Nanobody variants against a MafI family immunity protein

A tyrosine on a helix lay at the centre of this site on a MafI family immunity protein from Pseudomonadota, with a second tyrosine beside it and acidic side chains on either flank.

Target sequence: MQYLDEKIKEFGGLFKDRLDNDLLQDAIYYVDCNERGLAFETICDQISEYEVPITKEEYDIAISICNELKMDVNDISIKHMSDLITD

Starting nanobody (VHH): QWQLVESGGGLVQAGGSLRLSCTASGFTFSSYPMGWYRQTAGNEREWVAAIMRDGLTVYADSVKGRFTISRDNAKNTVYLQMNSLKPEDTAVYYCAAYVPLSPGSLKYELYWGQGTPVTVSS

A model of the two together, with the target as the first chain:
Amino acid sequence: MQYLDEKIKEFGGLFKDRLDNDLLQDAIYYVDCNERGLAFETICDQISEYEVPITKEEYDIAISICNELKMDVNDISIKHMSDLITD
Amino acid sequence: QWQLVESGGGLVQAGGSLRLSCTASGFTFSSYPMGWYRQTAGNEREWVAAIMRDGLTVYADSVKGRFTISRDNAKNTVYLQMNSLKPEDTAVYYCAAYVPLSPGSLKYELYWGQGTPVTVSS
């Protein structure tokens, strides 16, 4: 569990210059408030909504977290992120 | 200088209710998430509830459905309404602000009040 918490925080940190900083800070707070699923969903939904360009490595990290949370990899935001890979 | 002052603690019978208040001064209260923690002797502080800047509330599983966190930004005050109290809720309750280590940092530290004791008798 602690590994997954840090993994989600590190994932959010990758987007420091690409997503709203207050939103990322709130996601970090969610992890520490026993809401790791909400944290991850918040980050992914914003990447998807704002069509943020990402790397293949970033996408693979997101899929890894999704699987560890036992979330649906076919979620609309997760699927849309595969179209945002630009490397 | 930053201050967080808790009040409303006391002795209450199991099944009873208490309302804790925490009044902030010396900083822009509305800029920070606020939380409640509790501590029994010899243990680490346990997270109880938090309220985000936008009003979103989150709770520890042990208090869901019994406790309600709220904030009044005009009064610089965060509240914890504690209902259906149990003896295991006995603790010193601490108010905390979630403060980024520097502007824009995704890392934060907790700024603490001095605590208000709550005793729930069976």
């Amino acid at each position: 569990m602690q590994y997954l918490d840090e993994k989600i925080k590190e994932f959010g940190g990758l987007f420091k210059d690409r997503l709203d900083n207050d939103l990322l800070q709130d996601a970090i707070y969610y992890v520490d408030c026993n809401e790791r699923g909400l944290a991850f969903e918040t980050i992914c939904d914003q990447i998807s909504e704002y069509e943020v360009p990402i790397t293949k490595e970033e996408y693979d990290i997101a899929i890894s977290i999704c699987n560890e949370l036992k979330m649906d990899v076919n979620d609309i935001s997760i699927k849309h992120m595969s179209d945002l890979i630009t490397d | 200088q930053w201050q967080l002052v808790e009040s409303g603690g006391g002795l209450v019978q199991a099944g009873g209710s208490l309302r804790l208040s925490c009044t902030a001064s010396g900083f822009t209260f509305s800029s920070y998430p606020m939380g409640w923690y509790r501590q029994t002797a010899g243990n680490e502080r346990e997270w109880v509830a938090a309220i985000m800047r936008d009003g979103l509330t989150v709770y520890a599983d042990s208090v869901k459905g019994r406790f309600t966190i709220s904030r009044d930004n005009a009064k610089n005050t965060v509240y914890l309404q504690m209902n259906s109290l149990k003896p295991e809720d006995t603790a010193v309750y601490y108010c905390a602000a979630y403060v980024p280590l520097s502007p824009g940092s995704l890392k934060y530290e907790l700024y603490w009040g001095q605590g208000t004791p709550v005793t729930v008798s069976s």

Every structure and change in binding described here was computed, and none was measured. Numbering runs sequentially along each chain rather than following an antibody scheme.

At the start, the nanobody's Pro33 (CDR1), Met52 (CDR2), Tyr98 and Tyr108 (both CDR3) surrounded that central residue, target Tyr29. CDR2 also reached target Asp22, Asp26 and Tyr30, while CDR3 ran from target Asn21 to Cys33. All mutations were in the nanobody, and each mutant was built on and compared with the best design so far, called the template.

Pro33→Phe + Val58→Asp scored far below the template. Pro33 had rested against target Tyr29, and Val58 in CDR2 against target Cys33 and Glu35. The mutant could not be placed reliably. An aspartate beside Glu35 would invite repulsion, and phenylalanine may have crowded Tyr29.

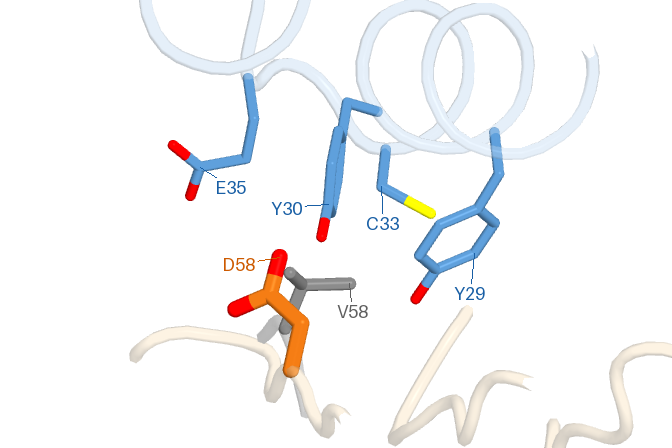
Val58→Asp is shown near target Tyr30, Cys33 and Glu35, with the old side chain gray, the new one orange and target residues blue. The close-ups each come from a single predicted structure, whose polar contacts are dashed; the text counts only contacts that most of the models share.

With Leu106→Glu + Tyr108→Lys, both in CDR3, the modelled interface deteriorated sharply. Leu106 had lain against target Leu24 and Gln25, while Tyr108 covered target Ile28 and Tyr29 and hydrogen-bonded to Asp32. No dependable complex emerged. Charged side chains were probably poor substitutes on this partly nonpolar surface, even though lysine could in principle pair with Asp32.

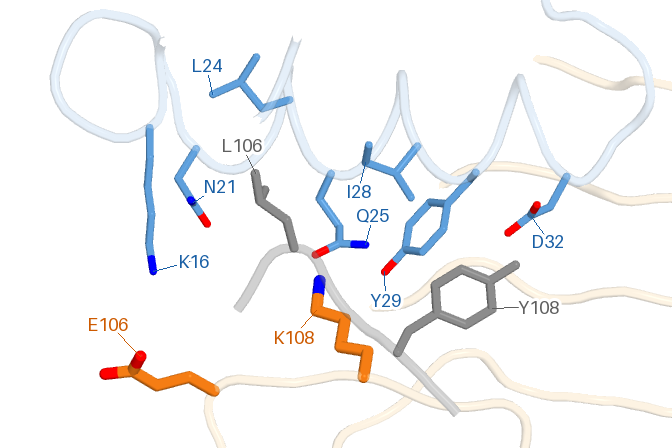
Leu106→Glu + Tyr108→Lys is overlaid on the template's pose beside target Leu24, Ile28, Tyr29 and Asp32.

Tyr98→Trp + Leu106→Asn was expected to reduce affinity. Tyr98 had touched target Tyr29 and Cys33, and the new contacts were uncertain. Tryptophan may have been too large there, or asparagine too polar to replace leucine against target Leu24.

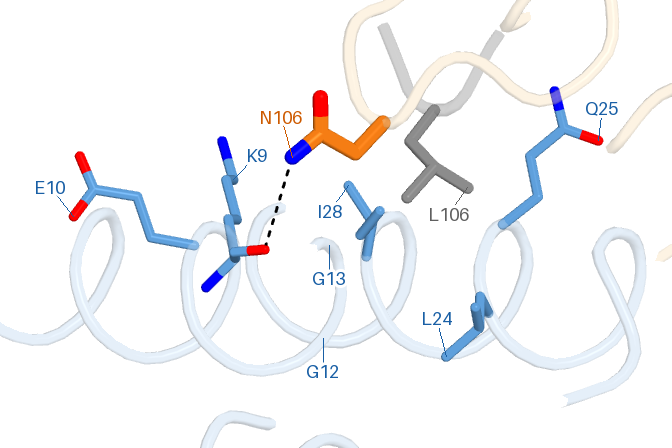
Leu106→Asn is shown with target residues including Leu24, Gln25 and Ile28.

The CDR2 mutant Arg53→Gln + Leu56→Trp scored far below the template. Arg53 had formed salt bridges with target Asp22 and Asp26, and Leu56 had leaned on target Tyr30. Neutral glutamine cannot supply that charge pairing, a plausible cost, but the mutant's placement was unreliable and the tryptophan may have contributed.

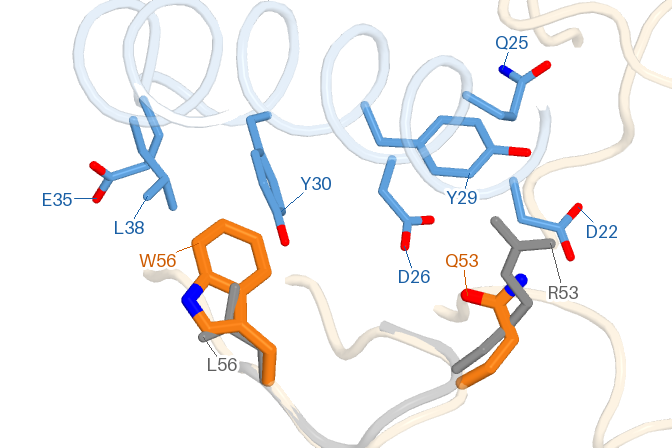
Arg53→Gln + Leu56→Trp is laid onto the template's pose near target Asp22, Asp26 and Tyr30.

After Pro33→Arg + Ser105→Gly, the modelled interface deteriorated. Pro33 had offered target Tyr29 a compact nonpolar surface, whereas Ser105 in CDR3 only grazed target Gln25. There was no trustworthy structure to inspect. Arginine may have fitted poorly beside the ring, or glycine may have loosened the loop.

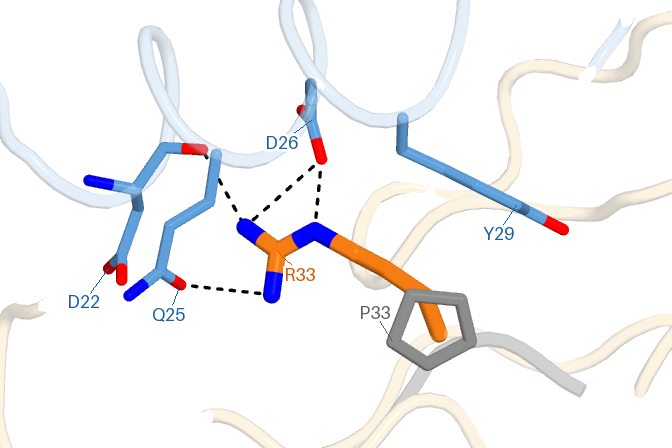
Pro33→Arg appears with target Asp22, Gln25, Asp26 and Tyr29.

Tyr98→Val + Lys107→Glu scored above the template and replaced it. Val98 kept contact with target Tyr29 but gave up Cys33, and CDR3 position 107 only brushed target Gln25 before and after. The nanobody's framework Tyr37 now hydrogen-bonded to target Tyr29, and Ala50 in CDR2 met the same ring. Nanobody Pro100 took over from Leu106 in packing against target Gln25. The smaller valine may have let the central tyrosine settle closer, although the two mutations were not separated.

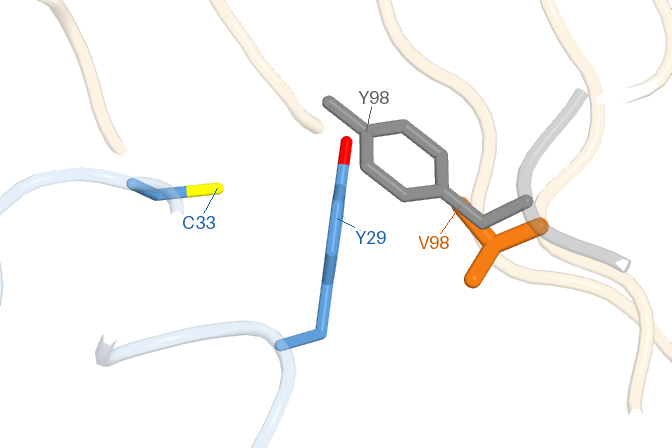
Tyr98→Val is shown beside target Tyr29 and Cys33.

On this template, Met52→Trp + Val99→Tyr was expected to reduce affinity. Trp52 retained methionine's contacts with target Tyr29 and Tyr30, added Asp26 and Cys33, and hydrogen-bonded to the Asp26 backbone. In CDR3, Val99 had scarcely reached target Gln25, Tyr99 found no stable partner, and Pro100 lost its packing on Gln25. The added contacts did not explain the result; a disturbed CDR3 may have outweighed them.

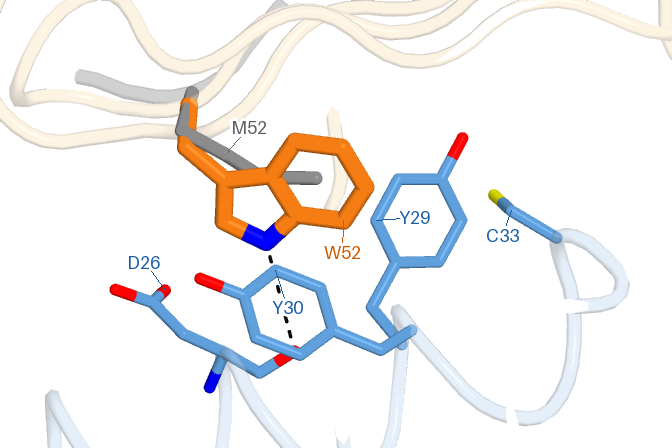
Met52→Trp is shown among target Asp26, Tyr29, Tyr30 and Cys33.

Ala50→Phe + Val99→Asn made the modelled interface deteriorate severely, leaving no credible binding arrangement. Ala50 had sat directly against target Tyr29, so a phenyl ring there may have taken the space the tyrosine needed. Val99 had little contact with the target, though asparagine could have altered the shape of CDR3.

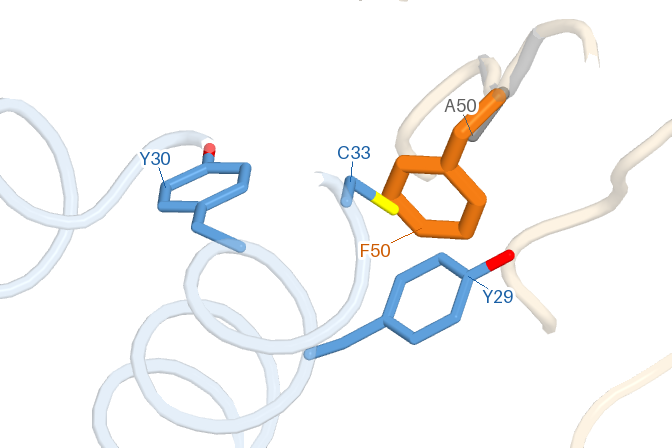
Ala50→Phe is superimposed on the template's pose with target Tyr29, Tyr30 and Cys33.

Met52→Trp + Arg53→Tyr scored far below the template. Met52 had spanned target Tyr29 and Tyr30, and Arg53 had paired with target Asp26. The mutant's position was uncertain. Since the earlier Trp52 mutant had still docked, suspicion fell on the loss of arginine's charge or on crowding by adjacent aromatic rings.

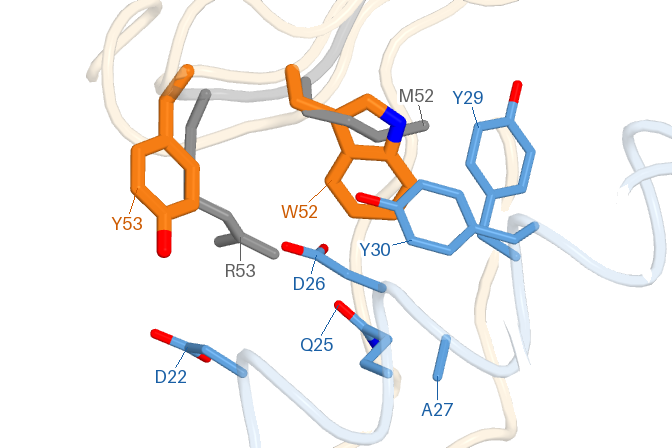
Met52→Trp + Arg53→Tyr is overlaid on the template's pose near target Asp22, Asp26, Tyr29 and Tyr30.

For Leu56→Trp + Leu106→Ala, the prediction was reduced affinity. Trp56 still touched target Tyr30, and Ala106 still touched target Leu24. Target Gln25 gained a hydrogen bond from nanobody Arg53 but lost its contacts with the nanobody's Pro100 and Ser105 backbone. Alanine probably covered the nonpolar patch less fully, while the larger ring at 56 found no new partner.

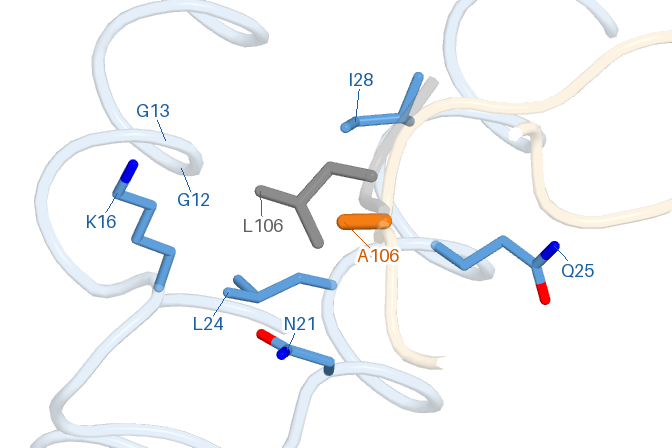
Leu106→Ala appears near target Asn21, Leu24, Gln25 and Ile28.

Met52→Arg + Leu106→Thr scored below the template. Arg52 lay against target Asp26 and Tyr30 without forming a salt bridge, and methionine's contact with target Tyr29 was gone. Position 106 shifted from target Leu24 to Ile28. New hydrogen bonds from the nanobody backbone at 52 and 56 to target Tyr30 apparently did not repay the loss of hydrophobic side chains.

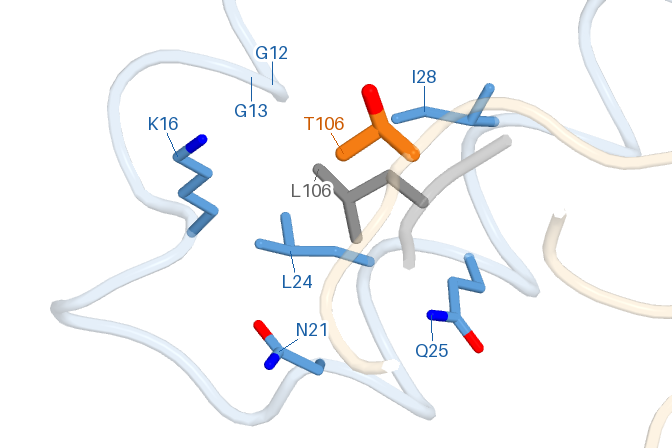
Leu106→Thr is shown with target Asn21, Leu24, Gln25 and Ile28.

Val98→Glu + Tyr108→Phe was expected to reduce affinity greatly, and its contacts could not be assigned with confidence. Glutamate put a charge where valine had met target Tyr29, and phenylalanine lacked the hydroxyl for Tyr108's hydrogen bond to target Asp32. Either a buried charge or the missing bond could have been responsible.

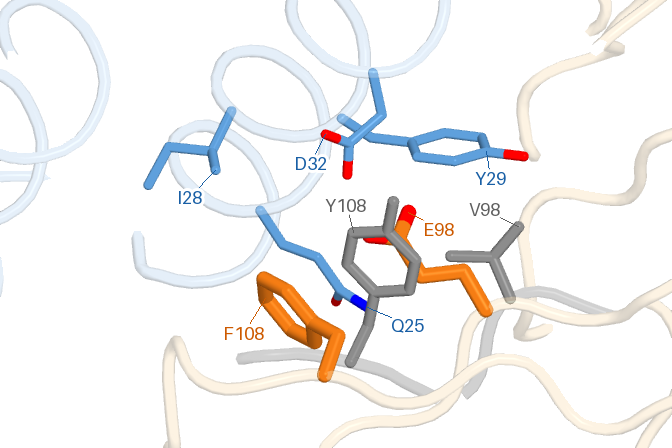
Val98→Glu + Tyr108→Phe is shown beside target Gln25, Ile28, Tyr29 and Asp32.

With Gly35→Arg + Tyr108→Trp, the modelled interface deteriorated badly. Gly35 in CDR1 had been just within reach of target Tyr29, where there was probably little room for arginine. Tryptophan may also have been unable to reproduce Tyr108's bond to target Asp32. No reliable complex was available to distinguish these explanations.

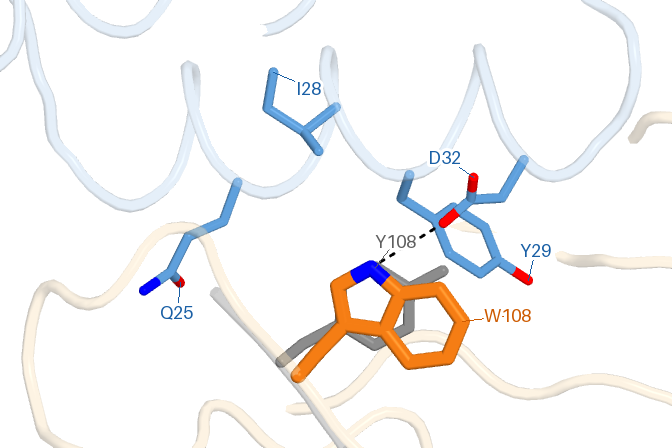
Tyr108→Trp appears with target Gln25, Ile28, Tyr29 and Asp32.

The CDR3 mutant Pro100→His + Gly104→Trp scored about level with the template, which was retained. His100 met target Gln25 as proline had. Trp104 lost glycine's backbone hydrogen bond to target Asn21 and only skimmed Lys16, Asn21 and Gln25. New contacts from the nanobody's Pro103 backbone and Leu106 to target Gln25 may have compensated.

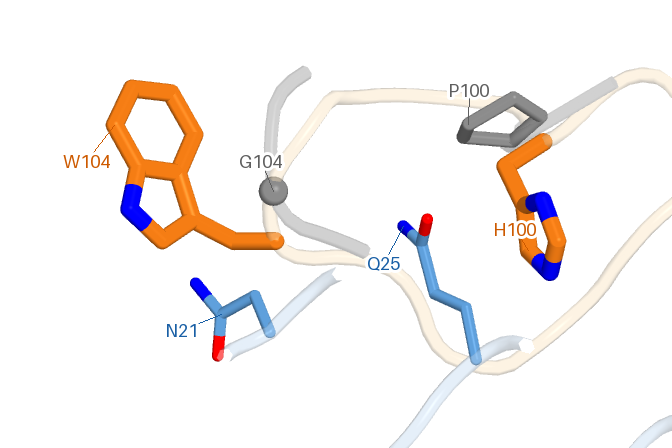
Pro100→His + Gly104→Trp is shown near target Asn21 and Gln25.

Gly104→His + Tyr108→Arg scored below the template. The backbone hydrogen bond from position 104 moved from target Asn21 to Lys16. Arg108 lay along target Ile28 and Tyr29 and formed a salt bridge with Asp32, but it also approached target Lys9. That like charge, or the loss of the aromatic ring, may have cost more than the salt bridge returned.

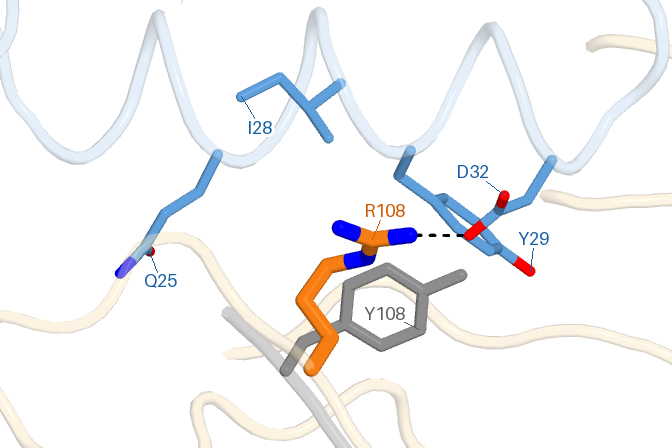
Tyr108→Arg is shown with target Gln25, Ile28, Tyr29 and Asp32.

Pro100→Ser + Ser105→Thr left predicted affinity essentially unchanged and was not carried forward. Ser100 replaced proline's packing against target Gln25 with a hydrogen bond. Thr105 lost the backbone bond that serine had made to Gln25, while the backbone of nanobody Glu107 gained one. This target glutamine seemed to accept several arrangements of CDR3.

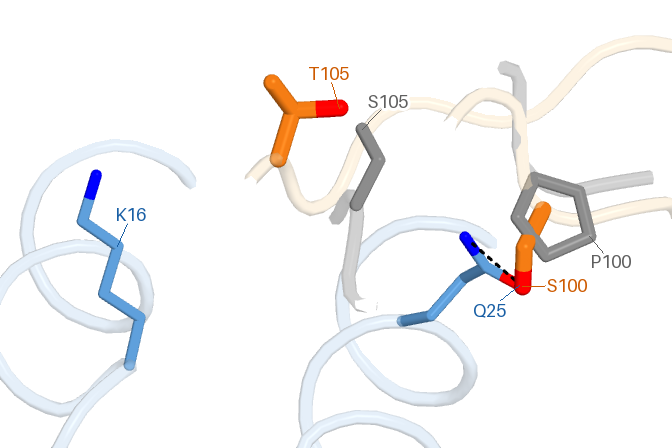
Pro100→Ser + Ser105→Thr appears beside target Lys16 and Gln25.

With Arg53→His + Ser105→Gln, the modelled interface improved, and the mutant became the template. His53 gave up the salt bridge to target Asp26 but nestled against Asp22, Gln25 and Asp26, hydrogen-bonding to Gln25 and Asp26. Gln105 had no lasting target contact, and nanobody Asp54 came near the like charge of target Asp26. Histidine's close polar fit may have made up for the lost salt bridge, but neither mutation was tested alone.

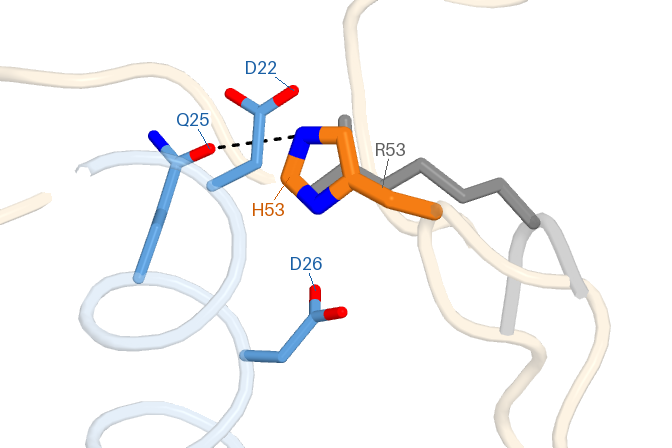
Arg53→His is shown with target Asp22, Gln25 and Asp26.

His53→Arg + Val58→Leu was expected to enhance affinity, and both mutations were kept. Arg53 traded histidine's hydrogen bonds for a salt bridge with target Asp26 and a bond to the Asp22 backbone, and nanobody Asp54 no longer sat close to Asp26. Leu58 touched target Tyr30 and Cys33 as valine had, but not Glu35. The nanobody's Gln105 backbone bonded to target Gln25 and its Leu106 reached target Asn21, while its Pro33 left target Tyr29. Better charge pairing and a snugger leucine may both have helped.

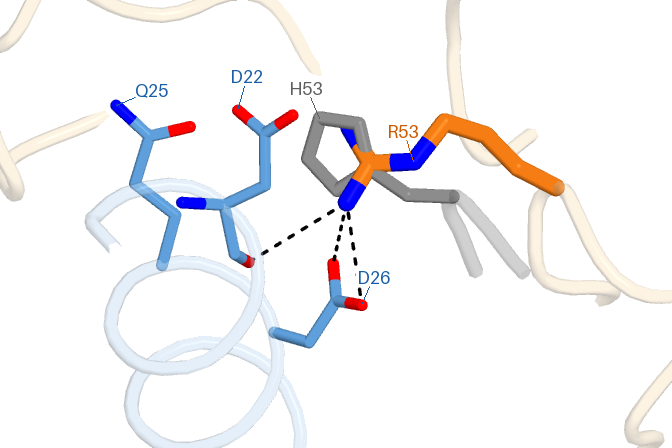
His53→Arg is shown with target Asp22, Gln25 and Asp26.

That mutant was the best design overall, differing from the start by Val58→Leu + Tyr98→Val + Ser105→Gln + Lys107→Glu. It scored far above the starting nanobody, and its interface was predicted with moderate confidence.

Final sequence: QWQLVESGGGLVQAGGSLRLSCTASGFTFSSYPMGWYRQTAGNEREWVAAIMRDGLTLYADSVKGRFTISRDNAKNTVYLQMNSLKPEDTAVYYCAAVVPLSPGQLEYELYWGQGTPVTVSS

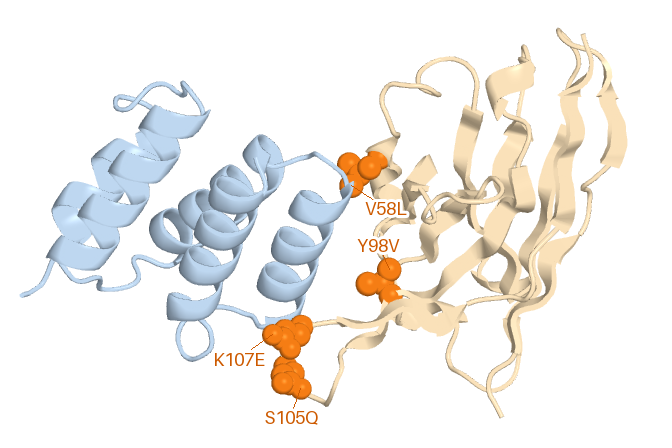
The whole final complex is shown with the target pale blue, the nanobody pale orange and the side chains that differ from the start as orange spheres.

Taken together, the predictions favored a nanobody that enclosed target Tyr29 with modest nonpolar side chains at Ala50, Met52 and Val98, plus a hydrogen bond from Tyr37. Its Trp47, Leu56 and Leu58 extended the hydrophobic cover over target Tyr30 and Cys33. On one flank, position 53 did best with a partner for target Asp26, either arginine or a hydrogen-bonding histidine. On the other, Leu106 suited target Leu24 and Ile28, and Tyr108 offered both a ring for packing and a hydroxyl for target Asp32. Nanobody positions 100, 104 and 105 were more tolerant.

Because mutations came in pairs, the warnings for single positions remained inferences. The predictions disfavored mutants with bulky or charged side chains at nanobody positions 33, 35, 50, 52 and 98 around the central tyrosine, tryptophan at 56, an acid at 58, glutamine or tyrosine at 53, or any of the replacements tried for Leu106 and Tyr108.